# Recognition of a DUF3489 domain by a helical minibinder

The target is a DUF3489 domain-containing protein from Sphingomonas, and the sequence used may represent a single domain.

Target sequence: MTKGKANKRQASAKQPSTKDTALEMLRRDGGATLDEIVEATGWLRHSARAAFTGLRKKGFTIDKRKVDGATRYSIRAEPVA

Its binding site centers on a helical stretch bearing Arg45, His46, Ser47, Arg49, Ala50, Thr53, Arg56, Lys57 and Lys58. Nearby strands contribute Lys64, Lys66 and Tyr73.

Starting binder, 88 residues: SLEEILFEERARAMREYMRNFLADPKMSSSEEGMLKVLAFFAEQIALQPKLLEVGKKILRENFSPKAAEKHIKEMEEMAKEVMEELAQ

This is the structural model for those sequences.
């Protein structure tokens, strides 16, 4: 059973998408907490979790580490295009 | 009791979320939309584990048996992750 296609996003000269913002934050050496992602993107918390799972399904490896009592997420590997 | 009231409120919210998802073609036609449903359910279940059976019932009611079981497995994995984060 096939559902419709993912939305295509037009490139914008004005600002990076919220998905691009989340990706940039996850690529940092220290990564990001869920709260930091939510604050930067304006997403609901469960939406951010869904995005992490979506990235994993696309081939990203996202590590979790506890740092000072908080879980930090970071991209460890990206899919080969 | 307060626990019973919260259970009913959360169960209702889960059904409403599924209803809204199915009514929105942009969400219901995308993997991203489905993942948001599962993540929302996972968060509720992490707060009250008895809601797992509510989530399973909703998924089985709205998807084919094969798709529902796939969604249930993913929902359970997400709920486990949320519980691990809360157990700092």
């Amino acid at each position: 059973m096939t559902k419709g296609k993912a939305n295509k996003r037009q490139a914008s000269a004005k600002q990076p998408s919220t998905k691009d913002t989340a990706l940039e934050m996850l690529r940092r050496d220290g990564g990001a907490t869920l709260d930091e992602i939510v604050e930067a993107t304006g997403w609901l918390r469960h939406s951010a979790r869904a995005a992490f799972t979506g990235l994993r399904k696309k081939g990203f490896t996202i590590d979790k580490r506890k740092v000072d009592g908080a879980t930090r997420y970071s991209i460890r590997a990206e899919p080969v295009a | 009791s307060l626990e019973e009231i919260l259970f009913e409120e959360r169960a209702r919210a889960m059904r409403e979320y599924m209803r809204n998802f199915l009514a929105d073609p942009k969400m219901s036609s995308s993997e991203e939309g489905m993942l948001k449903v599962l993540a929302f359910f996972a968060e509720q279940i992490a707060l009250q584990p008895k809601l797992l059976e509510v989530g399973k019932k909703i998924l089985r009611e709205n998807f084919s048996p094969k798709a529902a079981e796939k969604h249930i497995k993913e929902m359970e994995e997400m709920a486990k992750e949320v519980m691990e984060e809360l157990a700092q």

The binder meets this site mainly through helix 3, which carries Leu35, Lys36, Ala39, Phe40 and Glu43, and helix 5, which carries Glu74, Met78, Glu81, Val82 and Glu85. Every structure and outcome here is a model's prediction, not a laboratory measurement. Mutations always refer to the binder, and each candidate is compared with the parent sequence, the best design up to that point.

## Y17E + E31Q + E43K

This candidate scores far below the parent sequence, and the model cannot place it reliably. In the parent, binder Tyr17 hydrogen-bonds to target His46, while Glu43 binds the His46 backbone and pairs with target Arg49. Binder Glu31 only grazes the target. A lysine facing Arg49 would plausibly be repelled, although the three mutations cannot be separated.

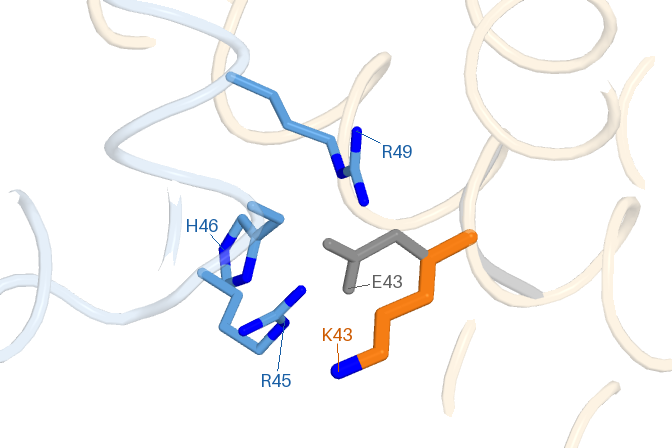
E43K near target Arg45, His46 and Arg49, overlaid on the parent's pose, with the old side chain gray, the new one orange and target residues blue. These views use one predicted model apiece and draw its polar contacts as dashes; a bond that most other predictions lack is treated as absent in the text.

## F40Y + M78E + M83L + E84D

The modelled interface improves. On helix 5, Glu78 hydrogen-bonds to target Thr53, where methionine only made packing contact. The binder backbone at Asp84 and Ala87 gains hydrogen bonds to target Lys66, though binder Glu81 loses its salt bridge to Arg56. Tyr40 rests on target His46 as phenylalanine did, and Leu83 has no steady contact. The new polar bonds may explain the gain, and all four mutations are carried forward.

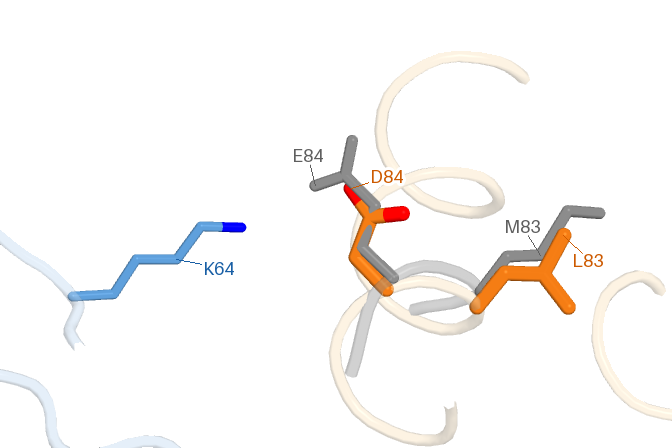
E84D and M83L, with target Lys64.

## L35S + E43W + E81W + D84Y

These mutations are predicted to destabilize the complex severely, leaving no dependable pose. Serine is probably too small and polar to cover target Ala50, Thr53 and Lys57 as Leu35 does. The aromatic replacements remove three acids, including the partners of target Arg49 and Lys64.

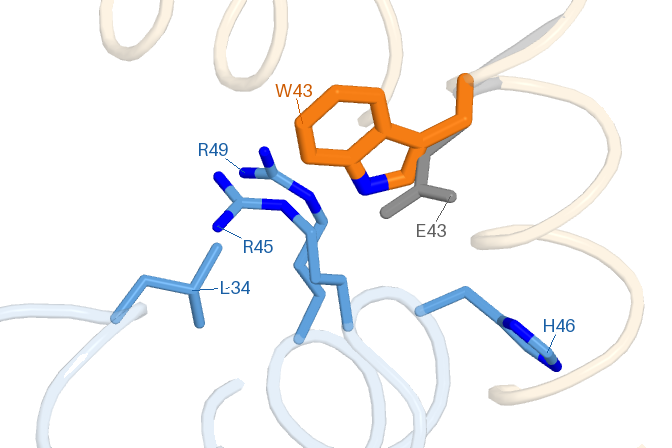
E43W overlaid on the parent's pose, near target Leu34, Arg45, His46 and Arg49.

## L35Y + E43N + V82Q

The candidate falls far below the parent sequence, with its position on the target uncertain. Target Arg49 stands to lose both the charge of Glu43 and the nonpolar surface of Val82. Tyrosine may also be too bulky for the place Leu35 occupies on helix 3.

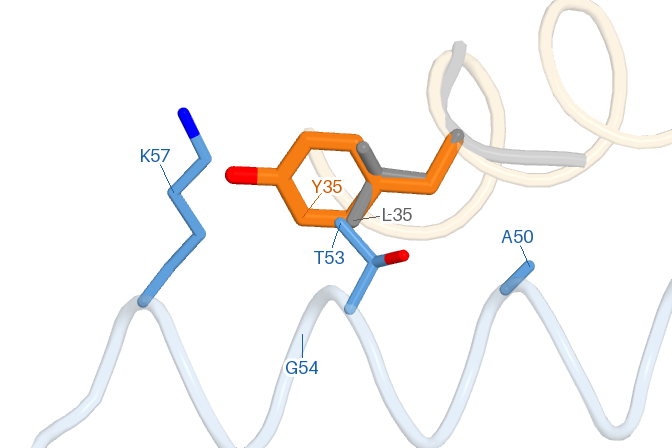
L35Y beside target Ala50, Thr53, Gly54 and Lys57.

## L35V + K36Y + A39G + E43F

The modelled interface deteriorates sharply, and no clear binding mode emerges. All four mutations alter the contact face of helix 3. Valine shortens the reach of position 35, tyrosine puts a ring where Lys36 meets target Ser47 and Ala50, glycine removes a methyl group beside target His46, and phenylalanine cannot form a salt bridge with Arg49. Any of these could contribute.

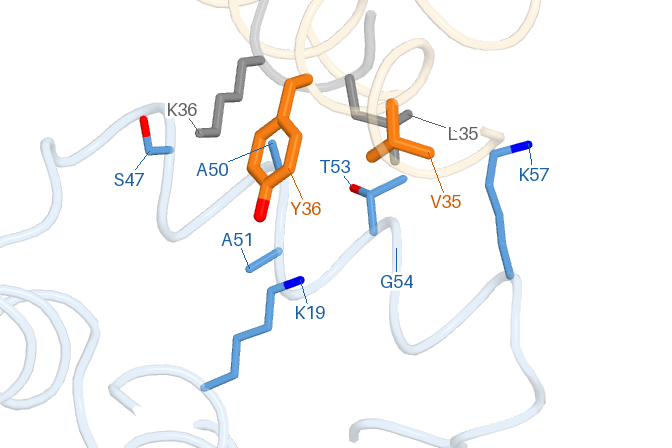
L35V and K36Y near target Ser47, Ala50, Thr53 and Lys57.

## E78L + E85Y + A87R

A large loss of stability is predicted, and the pose is unresolved. Leucine cannot keep the hydrogen bond from Glu78 to target Thr53, nor tyrosine the salt bridges from Glu85 to target Arg45 and Arg49. Arg87 also brings positive charge to a binder loop that meets target Lys66.

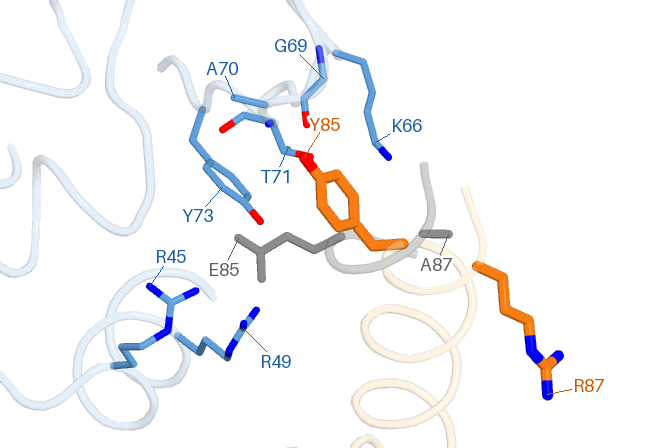
E85Y and A87R overlaid on the parent's pose, near target Arg45, Arg49, Lys66 and Tyr73.

## K36E

This charge reversal is predicted to stabilize the complex. Lysine lay against target Ser47 and Ala50, whereas glutamate hydrogen-bonds to Ser47. Some packing by binder Tyr17, Leu35 and Glu43 is lost, but the new bond and a better charge match to the basic site appear to outweigh it. Glu36 joins the parent sequence.

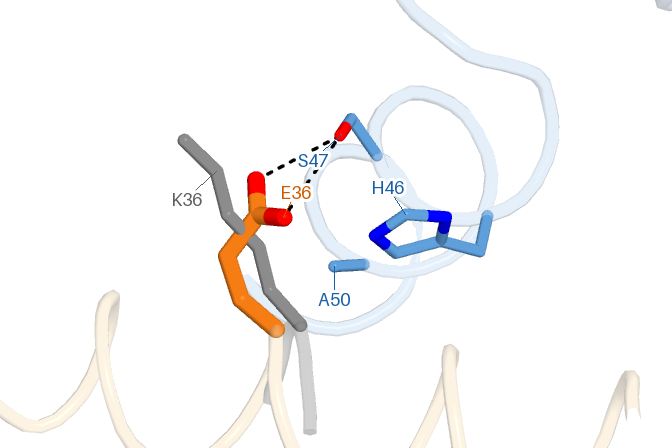
K36E beside target His46, Ser47 and Ala50.

## E36K + Y40F + E78M

Restoring these starting residues puts the candidate far below the parent sequence. The hydrogen bonds to target Ser47 and Thr53 give way to simple packing, while Phe40 still touches target His46. Binder Tyr17, Leu35 and Glu43 regain contacts, apparently too little to compensate for losing two glutamates.

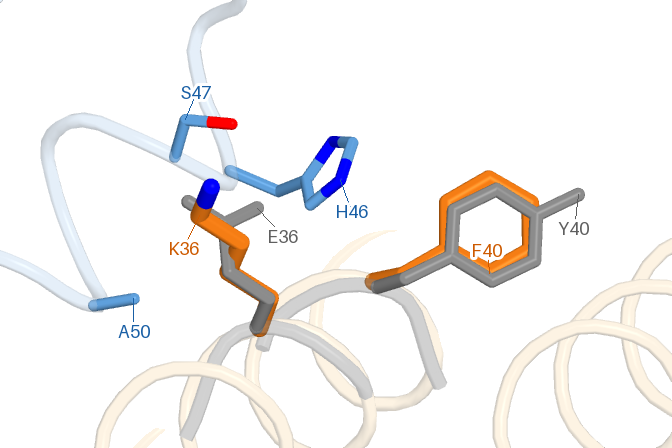
E36K and Y40F beside target His46, Ser47 and Ala50.

## A39G + E43K + E85D

The modelled interface deteriorates greatly. On the binder, Gly39 scarcely reaches target His46, and Lys43 has no steady partner in place of Arg49. Asp85 pairs with target Arg45 and Arg49 but loses the hydrogen bond to Tyr73. Binder Glu78 also gives up its bond to Thr53 and lies against Arg49. The damage cannot be assigned to one mutation.

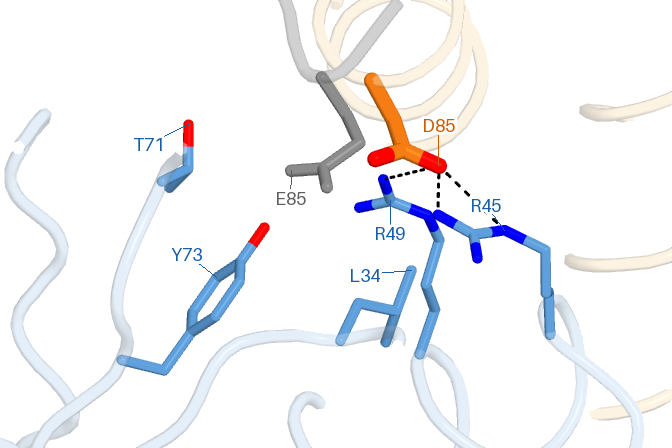
E85D among target Leu34, Arg45, Arg49, Thr71 and Tyr73.

## E74R

The mutation is predicted to destabilize the complex strongly. Glu74, on helix 5, forms a salt bridge with target Lys57. Arginine instead leans on target Thr53 and puts a like charge near that lysine. Binder Glu31 picks up a salt bridge to Lys57, but this seems not to offset the reversal.

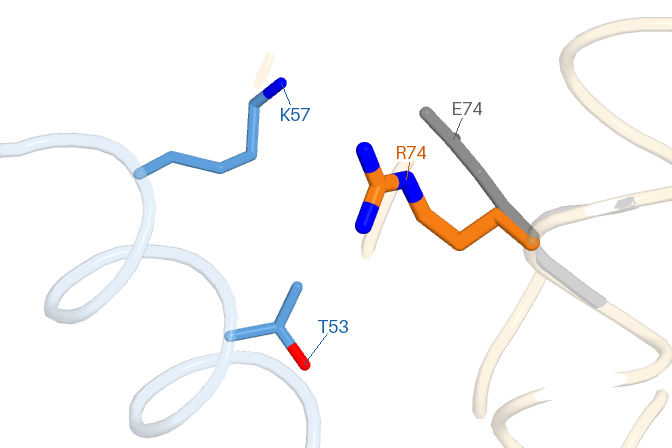
E74R beside target Thr53 and Lys57.

## E32D + E43D + E78I + E85Q

This combination scores far below the parent sequence and yields no trustworthy pose. The aspartates keep their charge but may be too short to reach target Lys58 and Arg49. Isoleucine cannot hydrogen-bond to target Thr53, and glutamine lacks the charge that paired with target Arg45.

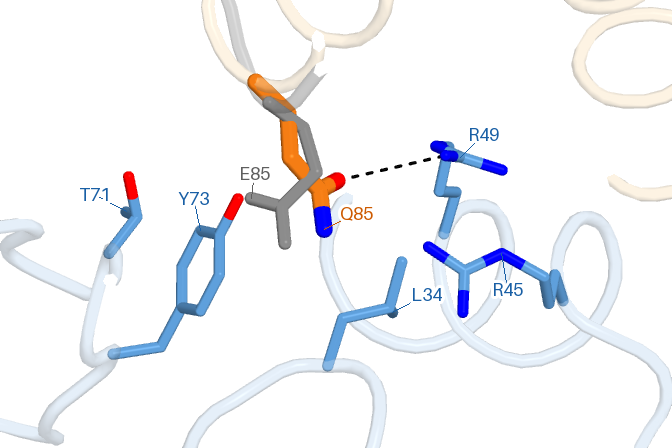
E85Q among target Leu34, Arg45, Arg49, Thr71 and Tyr73.

## E85M

With this one mutation the modelled interface deteriorates sharply. Methionine finds a hydrophobic partner in target Leu34, but the salt bridge to Arg45 and the hydrogen bond to Tyr73 disappear. The end of helix 5 seems to gain much more from those polar interactions than from nonpolar contact.

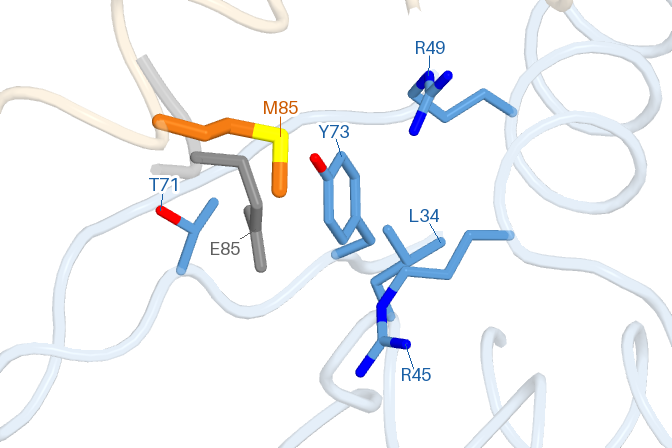
E85M among target Leu34, Arg45, Arg49, Thr71 and Tyr73.

## E78T + E81Y + E85I + Q88Y

The complex is predicted to be much less stable, with no well-defined arrangement. Helix 5 loses the acids that engage target Thr53, Lys64 and Arg45, while binder Gln88 had only brushed the region around target Gly69. Given E85M, removing Glu85 could account for much of the loss.

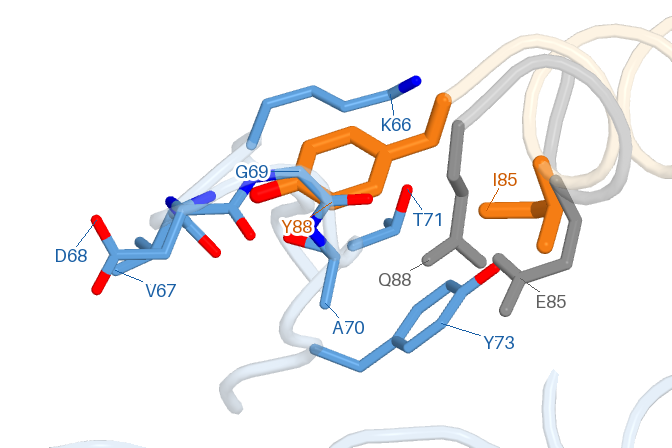
E85I and Q88Y overlaid on the parent's pose, near target Lys66, Gly69, Thr71 and Tyr73.

## E74L

The candidate scores below the parent sequence, though by less than E74R. Leucine also trades the salt bridge to target Lys57 for contact with Thr53, and binder Glu81 gains a salt bridge to Arg56. The pair of results suggests that losing the acid is costly and that adding a positive charge costs more.

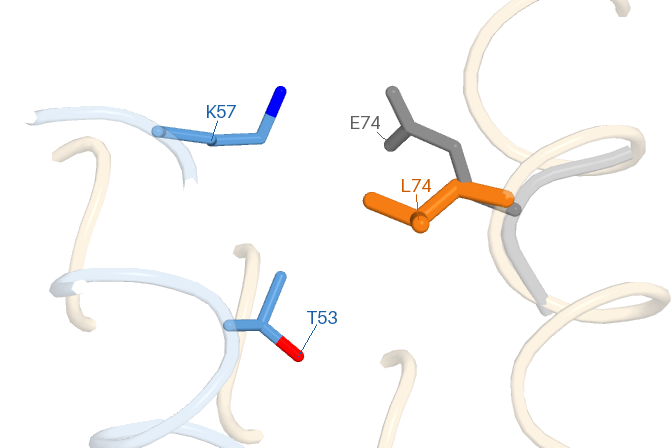
E74L beside target Thr53 and Lys57.

## A39I

A strong destabilization is predicted. Isoleucine keeps alanine's contacts with target His46 and Ala50 and adds Arg49, while binder Tyr17 and Glu43 also gain packing. The contacts therefore do not explain the result. One possibility is that a β-branched side chain crowds the space where helix 3 approaches the target closely.

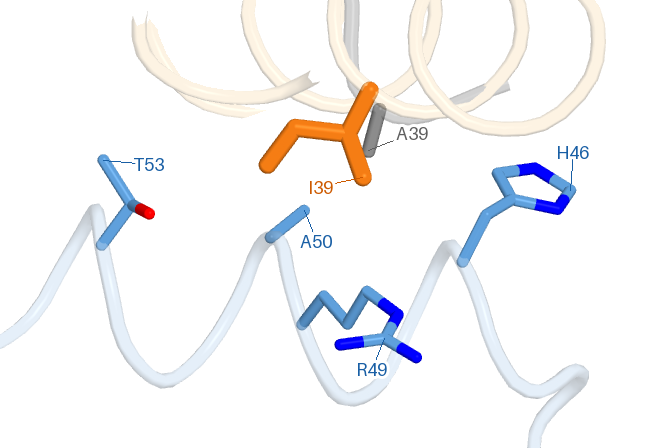
A39I against target His46, Arg49, Ala50 and Thr53.

## Y40H

The modelled interface deteriorates. Both rings lie against target His46, so no lost contact accounts for the difference. The smaller, more polar histidine may simply cover that residue less well.

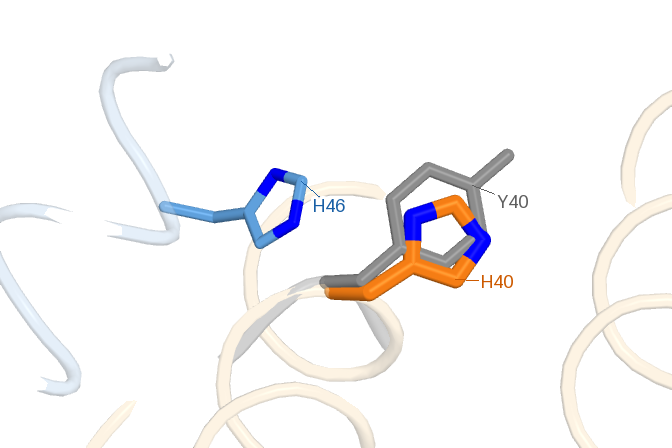
Y40H beside target His46.

## R15K + A67E + A79L

This candidate scores above the parent sequence. None of the mutated residues, on helices 1 and 5, touches the target steadily before or after. Elsewhere, binder Leu35 regains contact with target Ala50, and Glu43 again lies against His46 and hydrogen-bonds to its backbone. The effect is presumably indirect, through helix packing or overall charge, and all three mutations are kept.

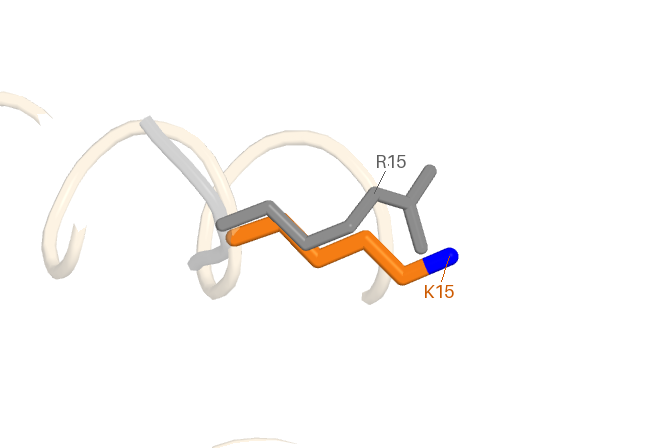
R15K, with no target residue close enough to be drawn.

## The resulting design

The best design overall carries R15K + K36E + F40Y + A67E + M78E + A79L + M83L + E84D. It scores far above the starting binder, and its interface is predicted with confidence.

Final sequence: SLEEILFEERARAMKEYMRNFLADPKMSSSEEGMLEVLAYFAEQIALQPKLLEVGKKILRENFSPKEAEKHIKEMEEELKEVLDELAQ

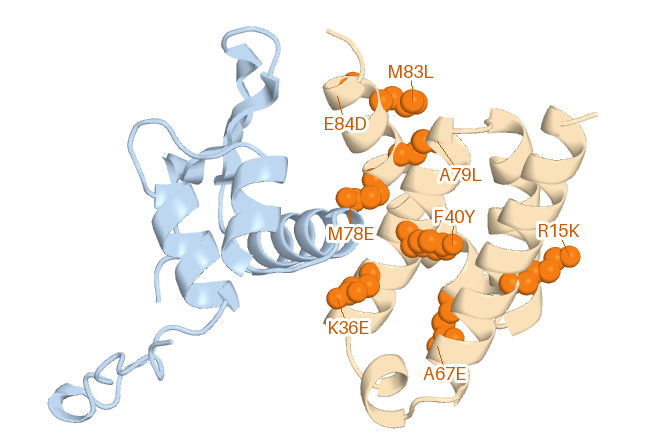
The final complex, with the target pale blue, the binder pale orange and side chains that differ from the start as orange spheres.

## What this target wants from a binder

The predictions favor an acidic face around a compact nonpolar patch. Single mutations give the clearest support for glutamate at binder position 36, hydrogen-bonded to target Ser47; at 74, paired with Lys57; and at 85, paired with Arg45 and Arg49. In the final model, binder Glu43 also engages target Arg49 and His46, Glu78 binds Thr53, and Glu81 and Asp84 pair with Lys64. These acids were changed only alongside other residues, so their individual value is less certain.

Within the patch, the predictions prefer a small alanine to isoleucine at binder position 39, and tyrosine to histidine at 40, both facing target His46. Binder Tyr17 on His46, Leu35 on Ala50, Thr53 and Lys57, and Val82 on Arg49 complete the modelled packing, although none was varied alone.

The predictions disfavor positive charges facing this basic site, hydrophobic replacements for its acidic partners, and added bulk at position 39, even where that bulk makes more contact.